# Side-chain replacements in a nanobody designed against CutA

The target is CutA, a divalent-cation tolerance protein from a Hadesarchaea archaeon. The site spans helical, strand and loop surfaces and mixes charged with aromatic side chains.

Target sequence: MYILLTTVDGREKAEELARRVVEEKLASCVTVLPGAKSFYFWKGKREEAEELLLLMKTLSPEKLMERLKELHPYEVPELLVLRASAVSEEYLKWAREVVG

Starting nanobody: QVQLQESGGGLVQAGGSLRLSCAVSGSIDRIFRVGWYRQAPGKQREFVASILSSGSTYYRDSVKGRFTISRDNAKNTVYLQMNSLKPEDTAVYYCNADLYGYGPHGKTPDYWGQGTQVTVSS

Backbone model:
Amino acid sequence: MYILLTTVDGREKAEELARRVVEEKLASCVTVLPGAKSFYFWKGKREEAEELLLLMKTLSPEKLMERLKELHPYEVPELLVLRASAVSEEYLKWAREVVG
Amino acid sequence: QVQLQESGGGLVQAGGSLRLSCAVSGSIDRIFRVGWYRQAPGKQREFVASILSSGSTYYRDSVKGRFTISRDNAKNTVYLQMNSLKPEDTAVYYCNADLYGYGPHGKTPDYWGQGTQVTVSS
């Protein structure tokens, strides 16, 4: 099982993205965390952005990433995949049933 | 920047059809999404339909099967075909465009048209 991590500006946009990913069965669950603040440089300028963090729990990270290139509202979306070193058996069974 | 110009609203009897048009100009290459929203008097603005630059379409449940969103790239125009209209569809309909957010964490700029009135009589 994997977690795909991304960020989106605005609660409505973040929840819409989460809904679409789950409805298309690309993730078993998406958790949306409000209150994120990103600090970075863009084109040589210091930038700060208020965002929401999305944790997308998936069994098909490659399919999810490909689809997010179409669904994500950013030019350069943050799409990071993390592999779970362990997953509880009952949770994994549930995830396979809902996306399988 | 993007300009949106709606047309096609009007008065129609229940069961009838209308086609709304949203002409899009300006930084068209930057458009991520074009959508239709509606607002009836005393109610909050609600999502109706949208189309992404990829061509994917989405609908509010209450309009699925009756409304169709489409795009004519040659005319830079997005259409909302509304069939089997009901009095509950009476509202001002707004066209909206979201641009791609600049950079890795940039805000997604959005633009709105002025709205077109749709009135469905019983």

Numbering runs sequentially along each chain rather than by an antibody scheme. All structures and effects on binding are computed, and none has been tested experimentally. Each mutant is made from, and compared with, the working design, the best one so far. Replacements are always in the nanobody.

## 1. L99S/G101Q

In CDR3, Leu99 grazes target Pro73, while Gly101 forms backbone-to-backbone hydrogen bonds with target Pro73 and Glu75. Predicted binding is greatly reduced, and the mutant has no reliable placement. Glutamine may crowd the paired backbones, but either replacement could be responsible.

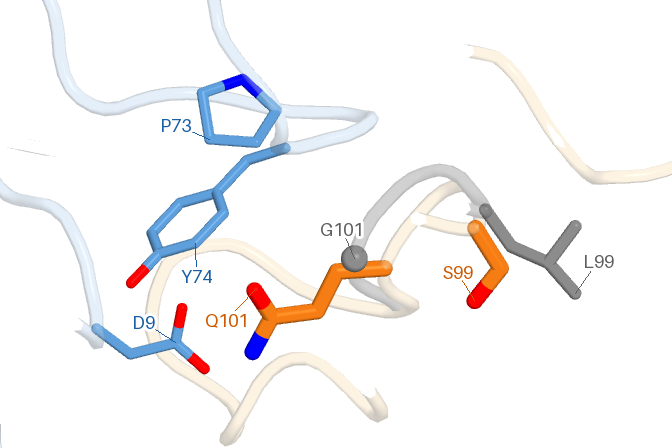
G101Q and L99S near target Asp9, Pro73 and Tyr74, with old side chains gray, new ones orange and target residues blue. Throughout, dashed lines are the polar contacts of just the one model drawn; the description keeps to bonds found in a majority of the models.

## 2. R30N/F32Y

In CDR1, Arg30 forms a salt bridge with target Glu75, and Phe32 rests against target Leu71, His72 and Pro73. Predicted affinity falls. Tyr32 keeps the packing and hydrogen-bonds to the Leu71 backbone, but Asn30 makes no lasting contact, and CDR2 contacts shift. The lost charge pair is a plausible, though not isolated, cause.

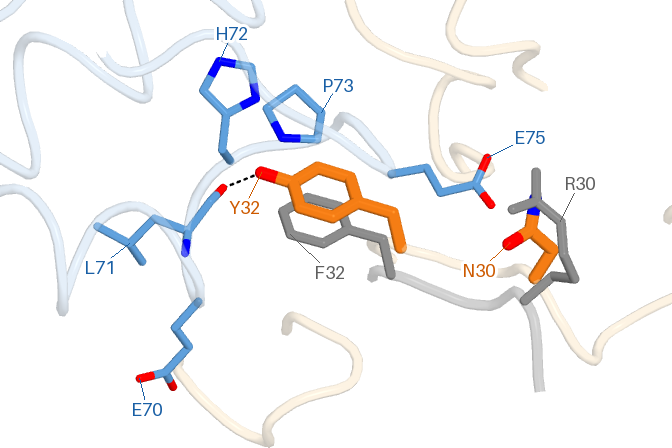
F32Y and R30N beside target Leu71, His72, Pro73 and Glu75.

## 3. G101E

Gly101, whose backbone pairs with target Pro73 and Glu75, is now replaced alone. Predicted affinity falls sharply, with no dependable model of the complex. A side chain this long may not fit, and its charge could also repel Glu75.

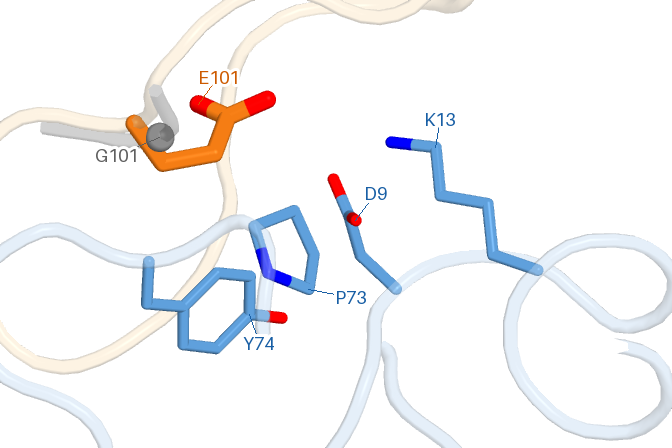
G101E near target Asp9, Lys13, Pro73 and Tyr74.

## 4. F32S/K107R

Phe32 covers target Leu71 to Pro73, whereas Lys107 in CDR3 only brushes target Asp9. The pair greatly reduces predicted binding and leaves the binding position uncertain. Removing the ring seems likelier to matter than exchanging positive residues, although the effects are not separated.

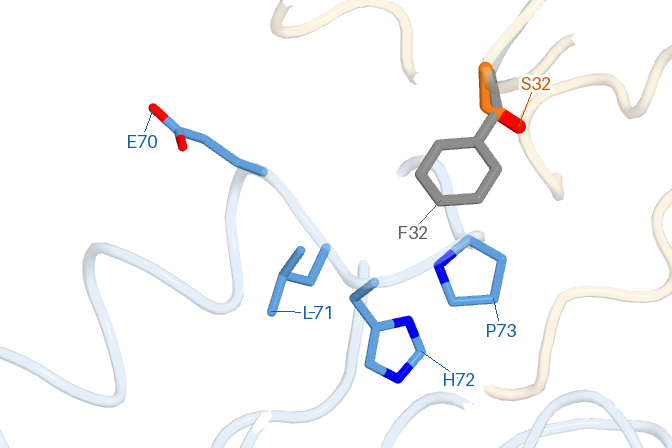
F32S, overlaid on the earlier design's pose, with target Glu70 to Pro73.

## 5. S54T/H105S

Ser54 in CDR2 lies against target Glu70. His105 in CDR3 hydrogen-bonds to target Thr7 and Glu51 and packs against Ser38, Tyr40, Glu51 and Glu78. Predicted affinity falls steeply, and no convincing complex emerges. Serine is probably too short to fill the histidine's niche, though Thr54 may contribute.

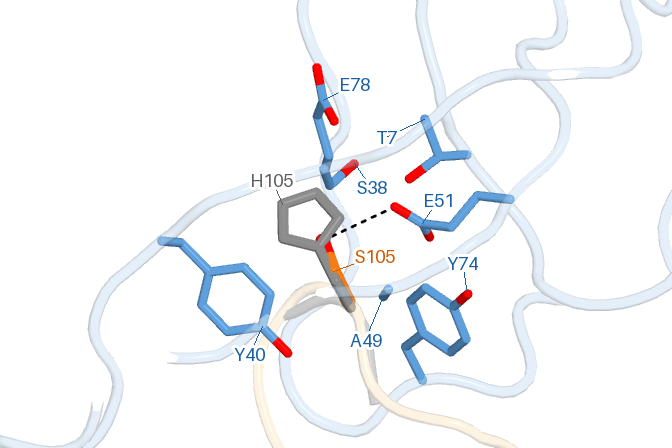
H105S among target Thr7, Ser38, Tyr40, Glu51 and Glu78.

## 6. G101N

Asparagine replaces the glycine paired with the backbone of target Pro73 and Glu75. Predicted binding is essentially unchanged, and the working design stays. Asn101 preserves the pairing and packs against target Tyr74, while CDR2 hydrogen bonds rearrange. Glycine is thus not obligatory, and a short, neutral side chain apparently fits where longer ones may not.

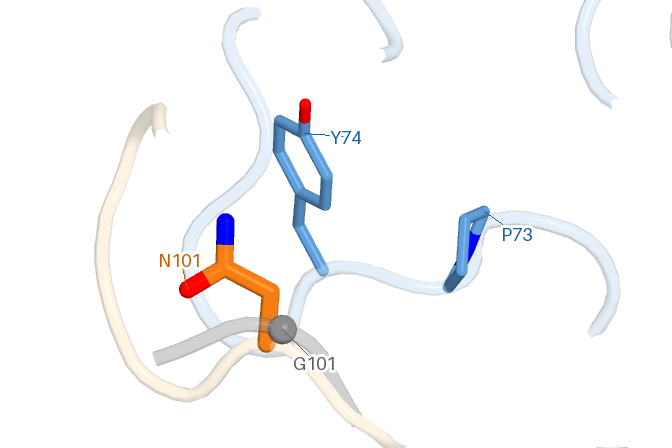
G101N beside target Pro73 and Tyr74.

## 7. S56K/Y100F

Ser56 in CDR2 hydrogen-bonds to target Arg67, and Tyr100 in CDR3 skims target His72 to Glu75. Predicted binding is much reduced, with no trustworthy placement. Lysine would bring positive charge close to Arg67, a likely penalty, but the missing tyrosine hydroxyl could also matter.

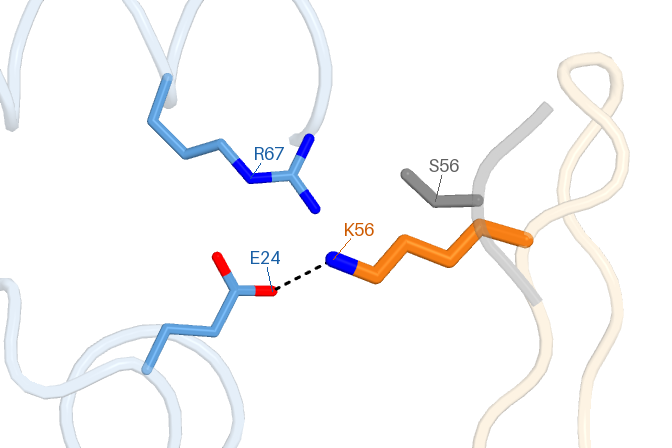
S56K near target Glu24 and Arg67.

## 8. S54L

Ser54, which sits against target Glu70, becomes leucine. This alone brings a large fall in predicted affinity, and the complex cannot be modelled reliably. A bulkier, nonpolar group probably suits this charged helical surface poorly.

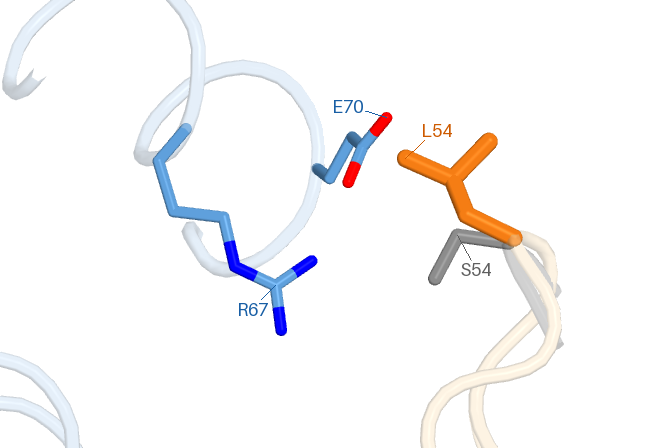
S54L, overlaid on the earlier design's pose, near target Arg67 and Glu70.

## 9. F32L

Leucine replaces the ring lying on target Leu71, His72 and Pro73. Predicted binding is severely reduced, and no clear binding position remains. Since leucine is also hydrophobic, the flat shape of the ring appears to matter.

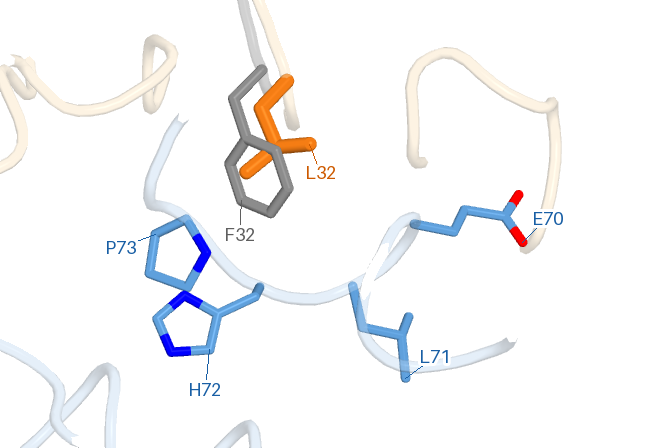
F32L facing target Glu70 to Pro73.

## 10. P104Y

Pro104 in CDR3 nestles against target Tyr40 and Trp42. With tyrosine here, predicted affinity falls markedly and no credible complex is found. Proline probably offers both a compact surface for these aromatic rings and a backbone constraint that tyrosine lacks.

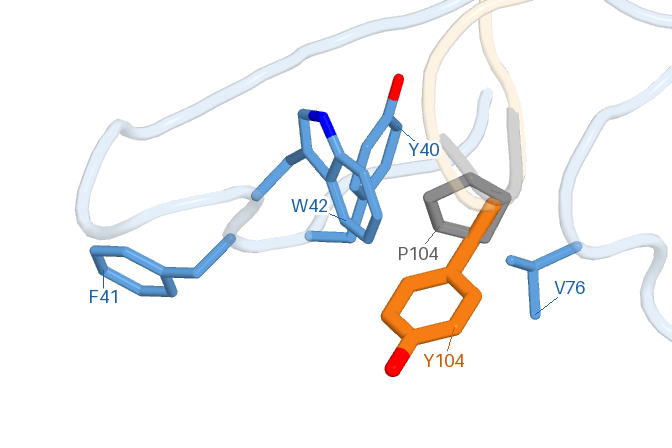
P104Y near target Tyr40, Phe41, Trp42 and Val76.

## 11. F32H

Histidine takes the place of Phe32 against target Leu71 to Pro73. Predicted binding is about the same, so phenylalanine is retained. His32 packs on Pro73 and hydrogen-bonds to the His72 backbone, with some CDR2 rearrangement. A flat ring again seems useful, and the polar contact may offset the reduced packing.

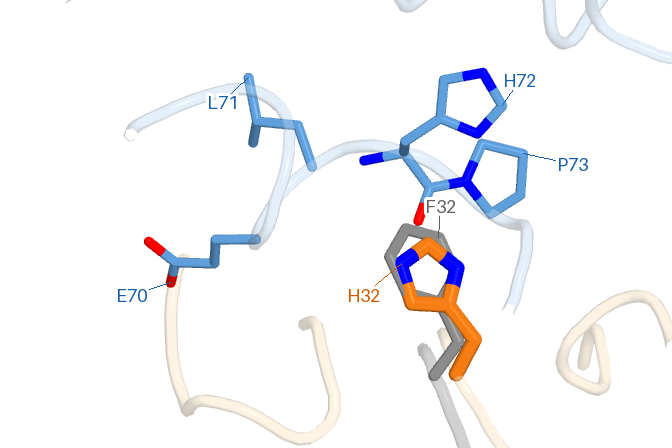
F32H facing target Glu70 to Pro73.

## 12. P109E

Pro109 in CDR3 has no persistent contact with the target. Predicted binding is improved, and this mutant becomes the working design. Glu109 makes no steady contact either, but nanobody Tyr102 now packs against and hydrogen-bonds to target Lys43. Nanobody Thr108 loses its backbone bond to target Lys13 and its packing on Pro73. The benefit may come indirectly from a change in loop shape.

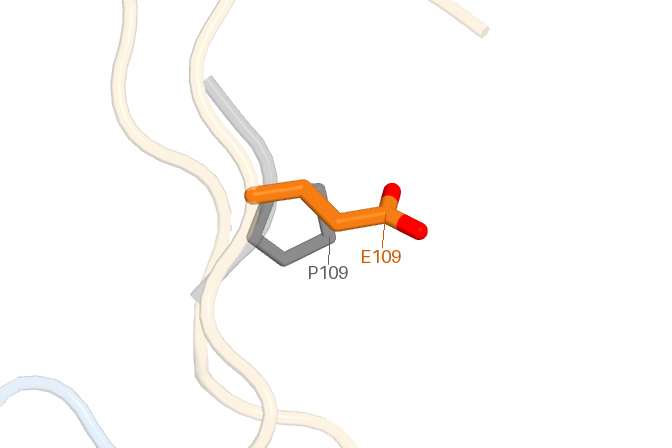
P109E, with no target residue close enough to be drawn.

## 13. D98Q/Y102P

In CDR3, Asp98 lightly touches target Lys13, and Tyr102 packs against and hydrogen-bonds to target Lys43. Predicted affinity rises, and both replacements join P109E in the working design. Gln98 packs against Lys13, while Pro102 only grazes target Trp42 and Glu75. Nanobody Gly103 gains backbone hydrogen bonds to target Glu75 and Val76, Thr108 returns to Pro73, and Tyr100 stops packing on Glu75. Proline may brace the loop for backbone pairing, though neither replacement is tested alone.

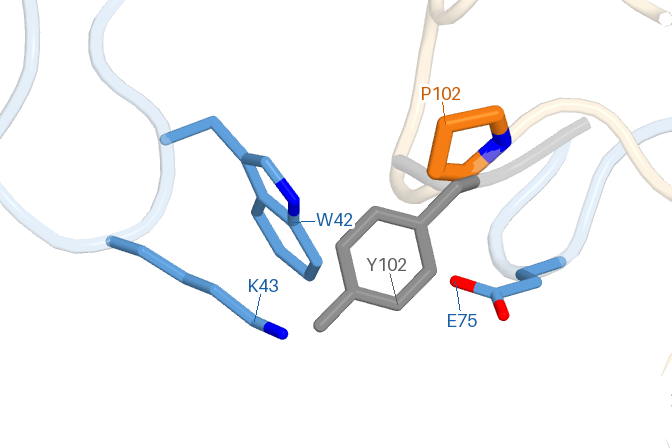
Y102P near target Trp42, Lys43 and Glu75.

## 14. F32Y/Y58P

Phe32 rests on target Leu71 to Pro73. Tyr58 in CDR2 packs against target Arg20 and hydrogen-bonds to Glu24 and Arg67. Predicted binding is reduced. Tyr32 again keeps the packing and bonds to the Leu71 backbone, but Pro58 scarcely reaches Arg20. Losing the Tyr58 contacts is a likely cost, although Tyr32, present in both weaker pairs, cannot be cleared.

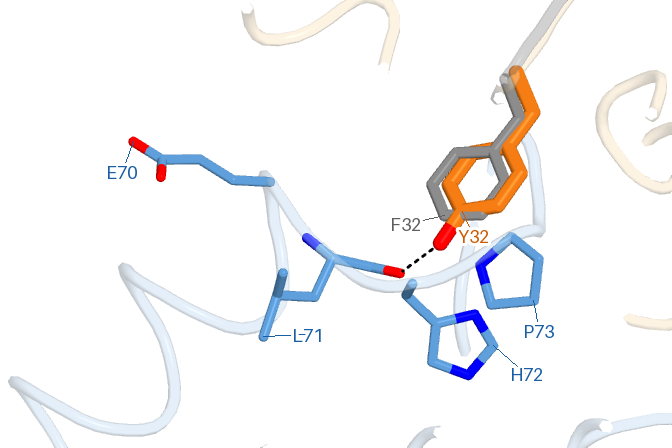
F32Y facing target Glu70 to Pro73.

## 15. K107D

Lys107, in marginal contact with target Asp9, has its charge reversed. Predicted affinity falls. The Asp107 backbone hydrogen-bonds to Asp9, but nanobody Gly103 loses its bonds to target Glu75 and Val76. Repulsion between the aspartates may disturb the loop.

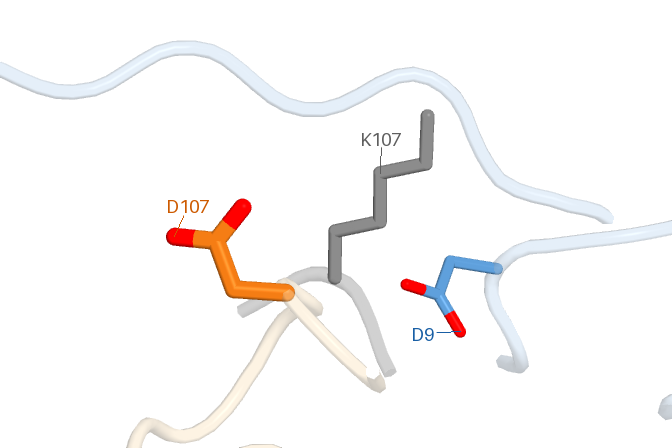
K107D beside target Asp9.

## 16. F32L

Leucine again replaces the ring on target Leu71 to Pro73, now alongside the revised CDR3. Once more, predicted binding is greatly reduced. Leu32 retains only Pro73, and nanobody Tyr58 takes over from Leu52 on target Leu71. The branched side chain seems unable to cover the same patch.

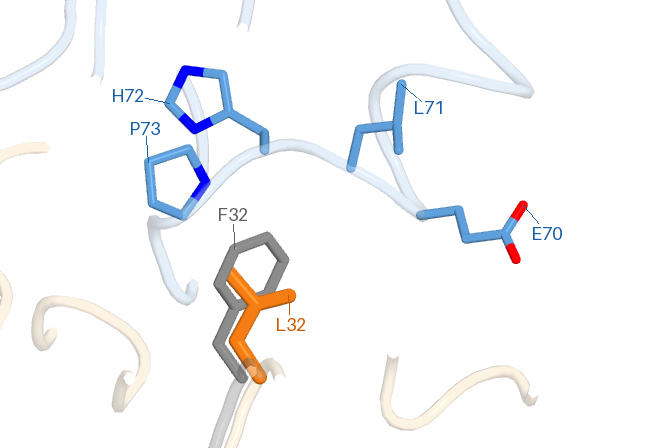
F32L near target Glu70 to Pro73.

## 17. L52Y/G106A

Leu52 in CDR2 packs against target Leu71, and Gly106 in CDR3 sits at the fringe of target Asp9, Tyr40 and Tyr74. The result is a fall in predicted affinity. Tyr52 keeps Leu71 and adds a hydrogen bond to target Glu16, while Ala106 remains peripheral. The contacts do not explain the loss.

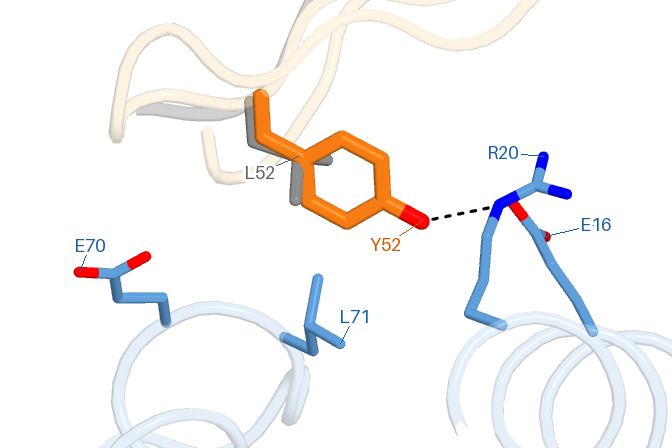
L52Y among target Glu16, Arg20, Glu70 and Leu71.

## 18. G106S

Gly106, loosely touching target Asp9, Tyr40 and Tyr74, is replaced alone. Predicted binding is reduced. Ser106 makes the same faint contacts, but nanobody Gly103 loses its bonds to target Glu75 and Val76. Glycine may permit a turn that even small side chains strain, which would also fit the alanine result.

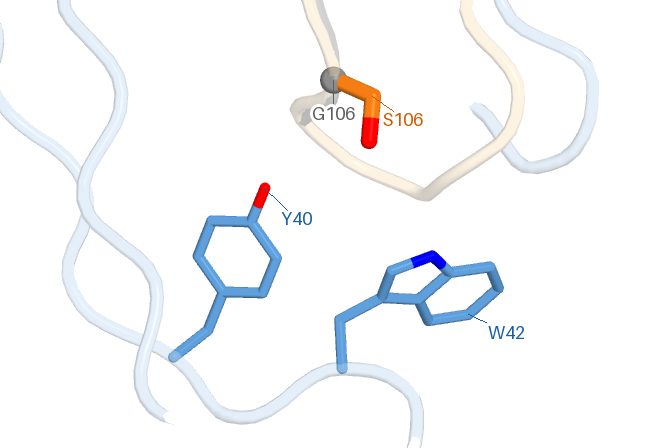
G106S near target Tyr40 and Trp42.

## The best design and what CutA favors

The best design is mutant 13, carrying D98Q/Y102P/P109E. Its predicted binding is greatly improved over the start, although the modelled interface is only moderately certain.

Final nanobody: QVQLQESGGGLVQAGGSLRLSCAVSGSIDRIFRVGWYRQAPGKQREFVASILSSGSTYYRDSVKGRFTISRDNAKNTVYLQMNSLKPEDTAVYYCNAQLYGPGPHGKTEDYWGQGTQVTVSS

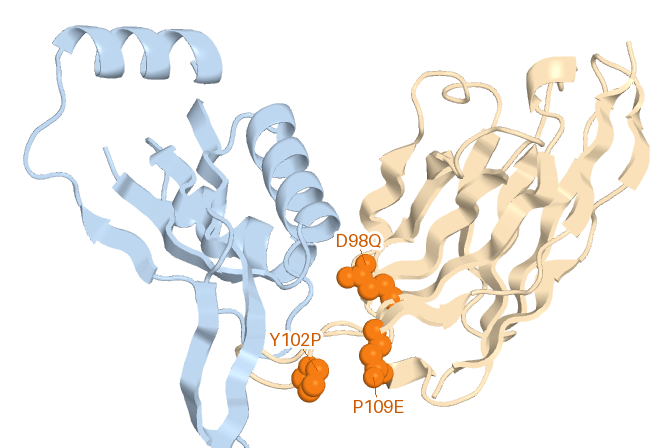
The final complex, with the target pale blue, the nanobody pale orange and the replaced side chains as orange spheres.

The predictions favor a CDR3 whose backbone pairs with target Pro73, Glu75 and Val76. This suits glycine or asparagine at nanobody position 101, glycine at 106, and Glu109 combined with Gln98 and Pro102. Nanobody Pro104 fits against target Tyr40 and Trp42. His105 bridging target Thr7 and Glu51 also appears worth keeping, though it is replaced only in a pair.

Elsewhere, the predictions favor phenylalanine or histidine at nanobody position 32, over target Pro73, and a small polar residue at 54, beside target Glu70. Less directly, they support keeping Ser56 and Tyr58 against the target's charged helices, and Arg30 opposite target Glu75. The final model also pairs nanobody Arg33 with target Glu16, though close to the like charge of Arg20, and nanobody Asp110 with target Lys13.

In the nanobody, the predictions argue against losing the ring at 32, leucine at 54, long side chains at 101, tyrosine at 104, serine at 106 and aspartate at 107. An added hydrogen bond is no guarantee of better predicted binding, and every improvement here comes from CDR3 replacements that plausibly reshape the loop.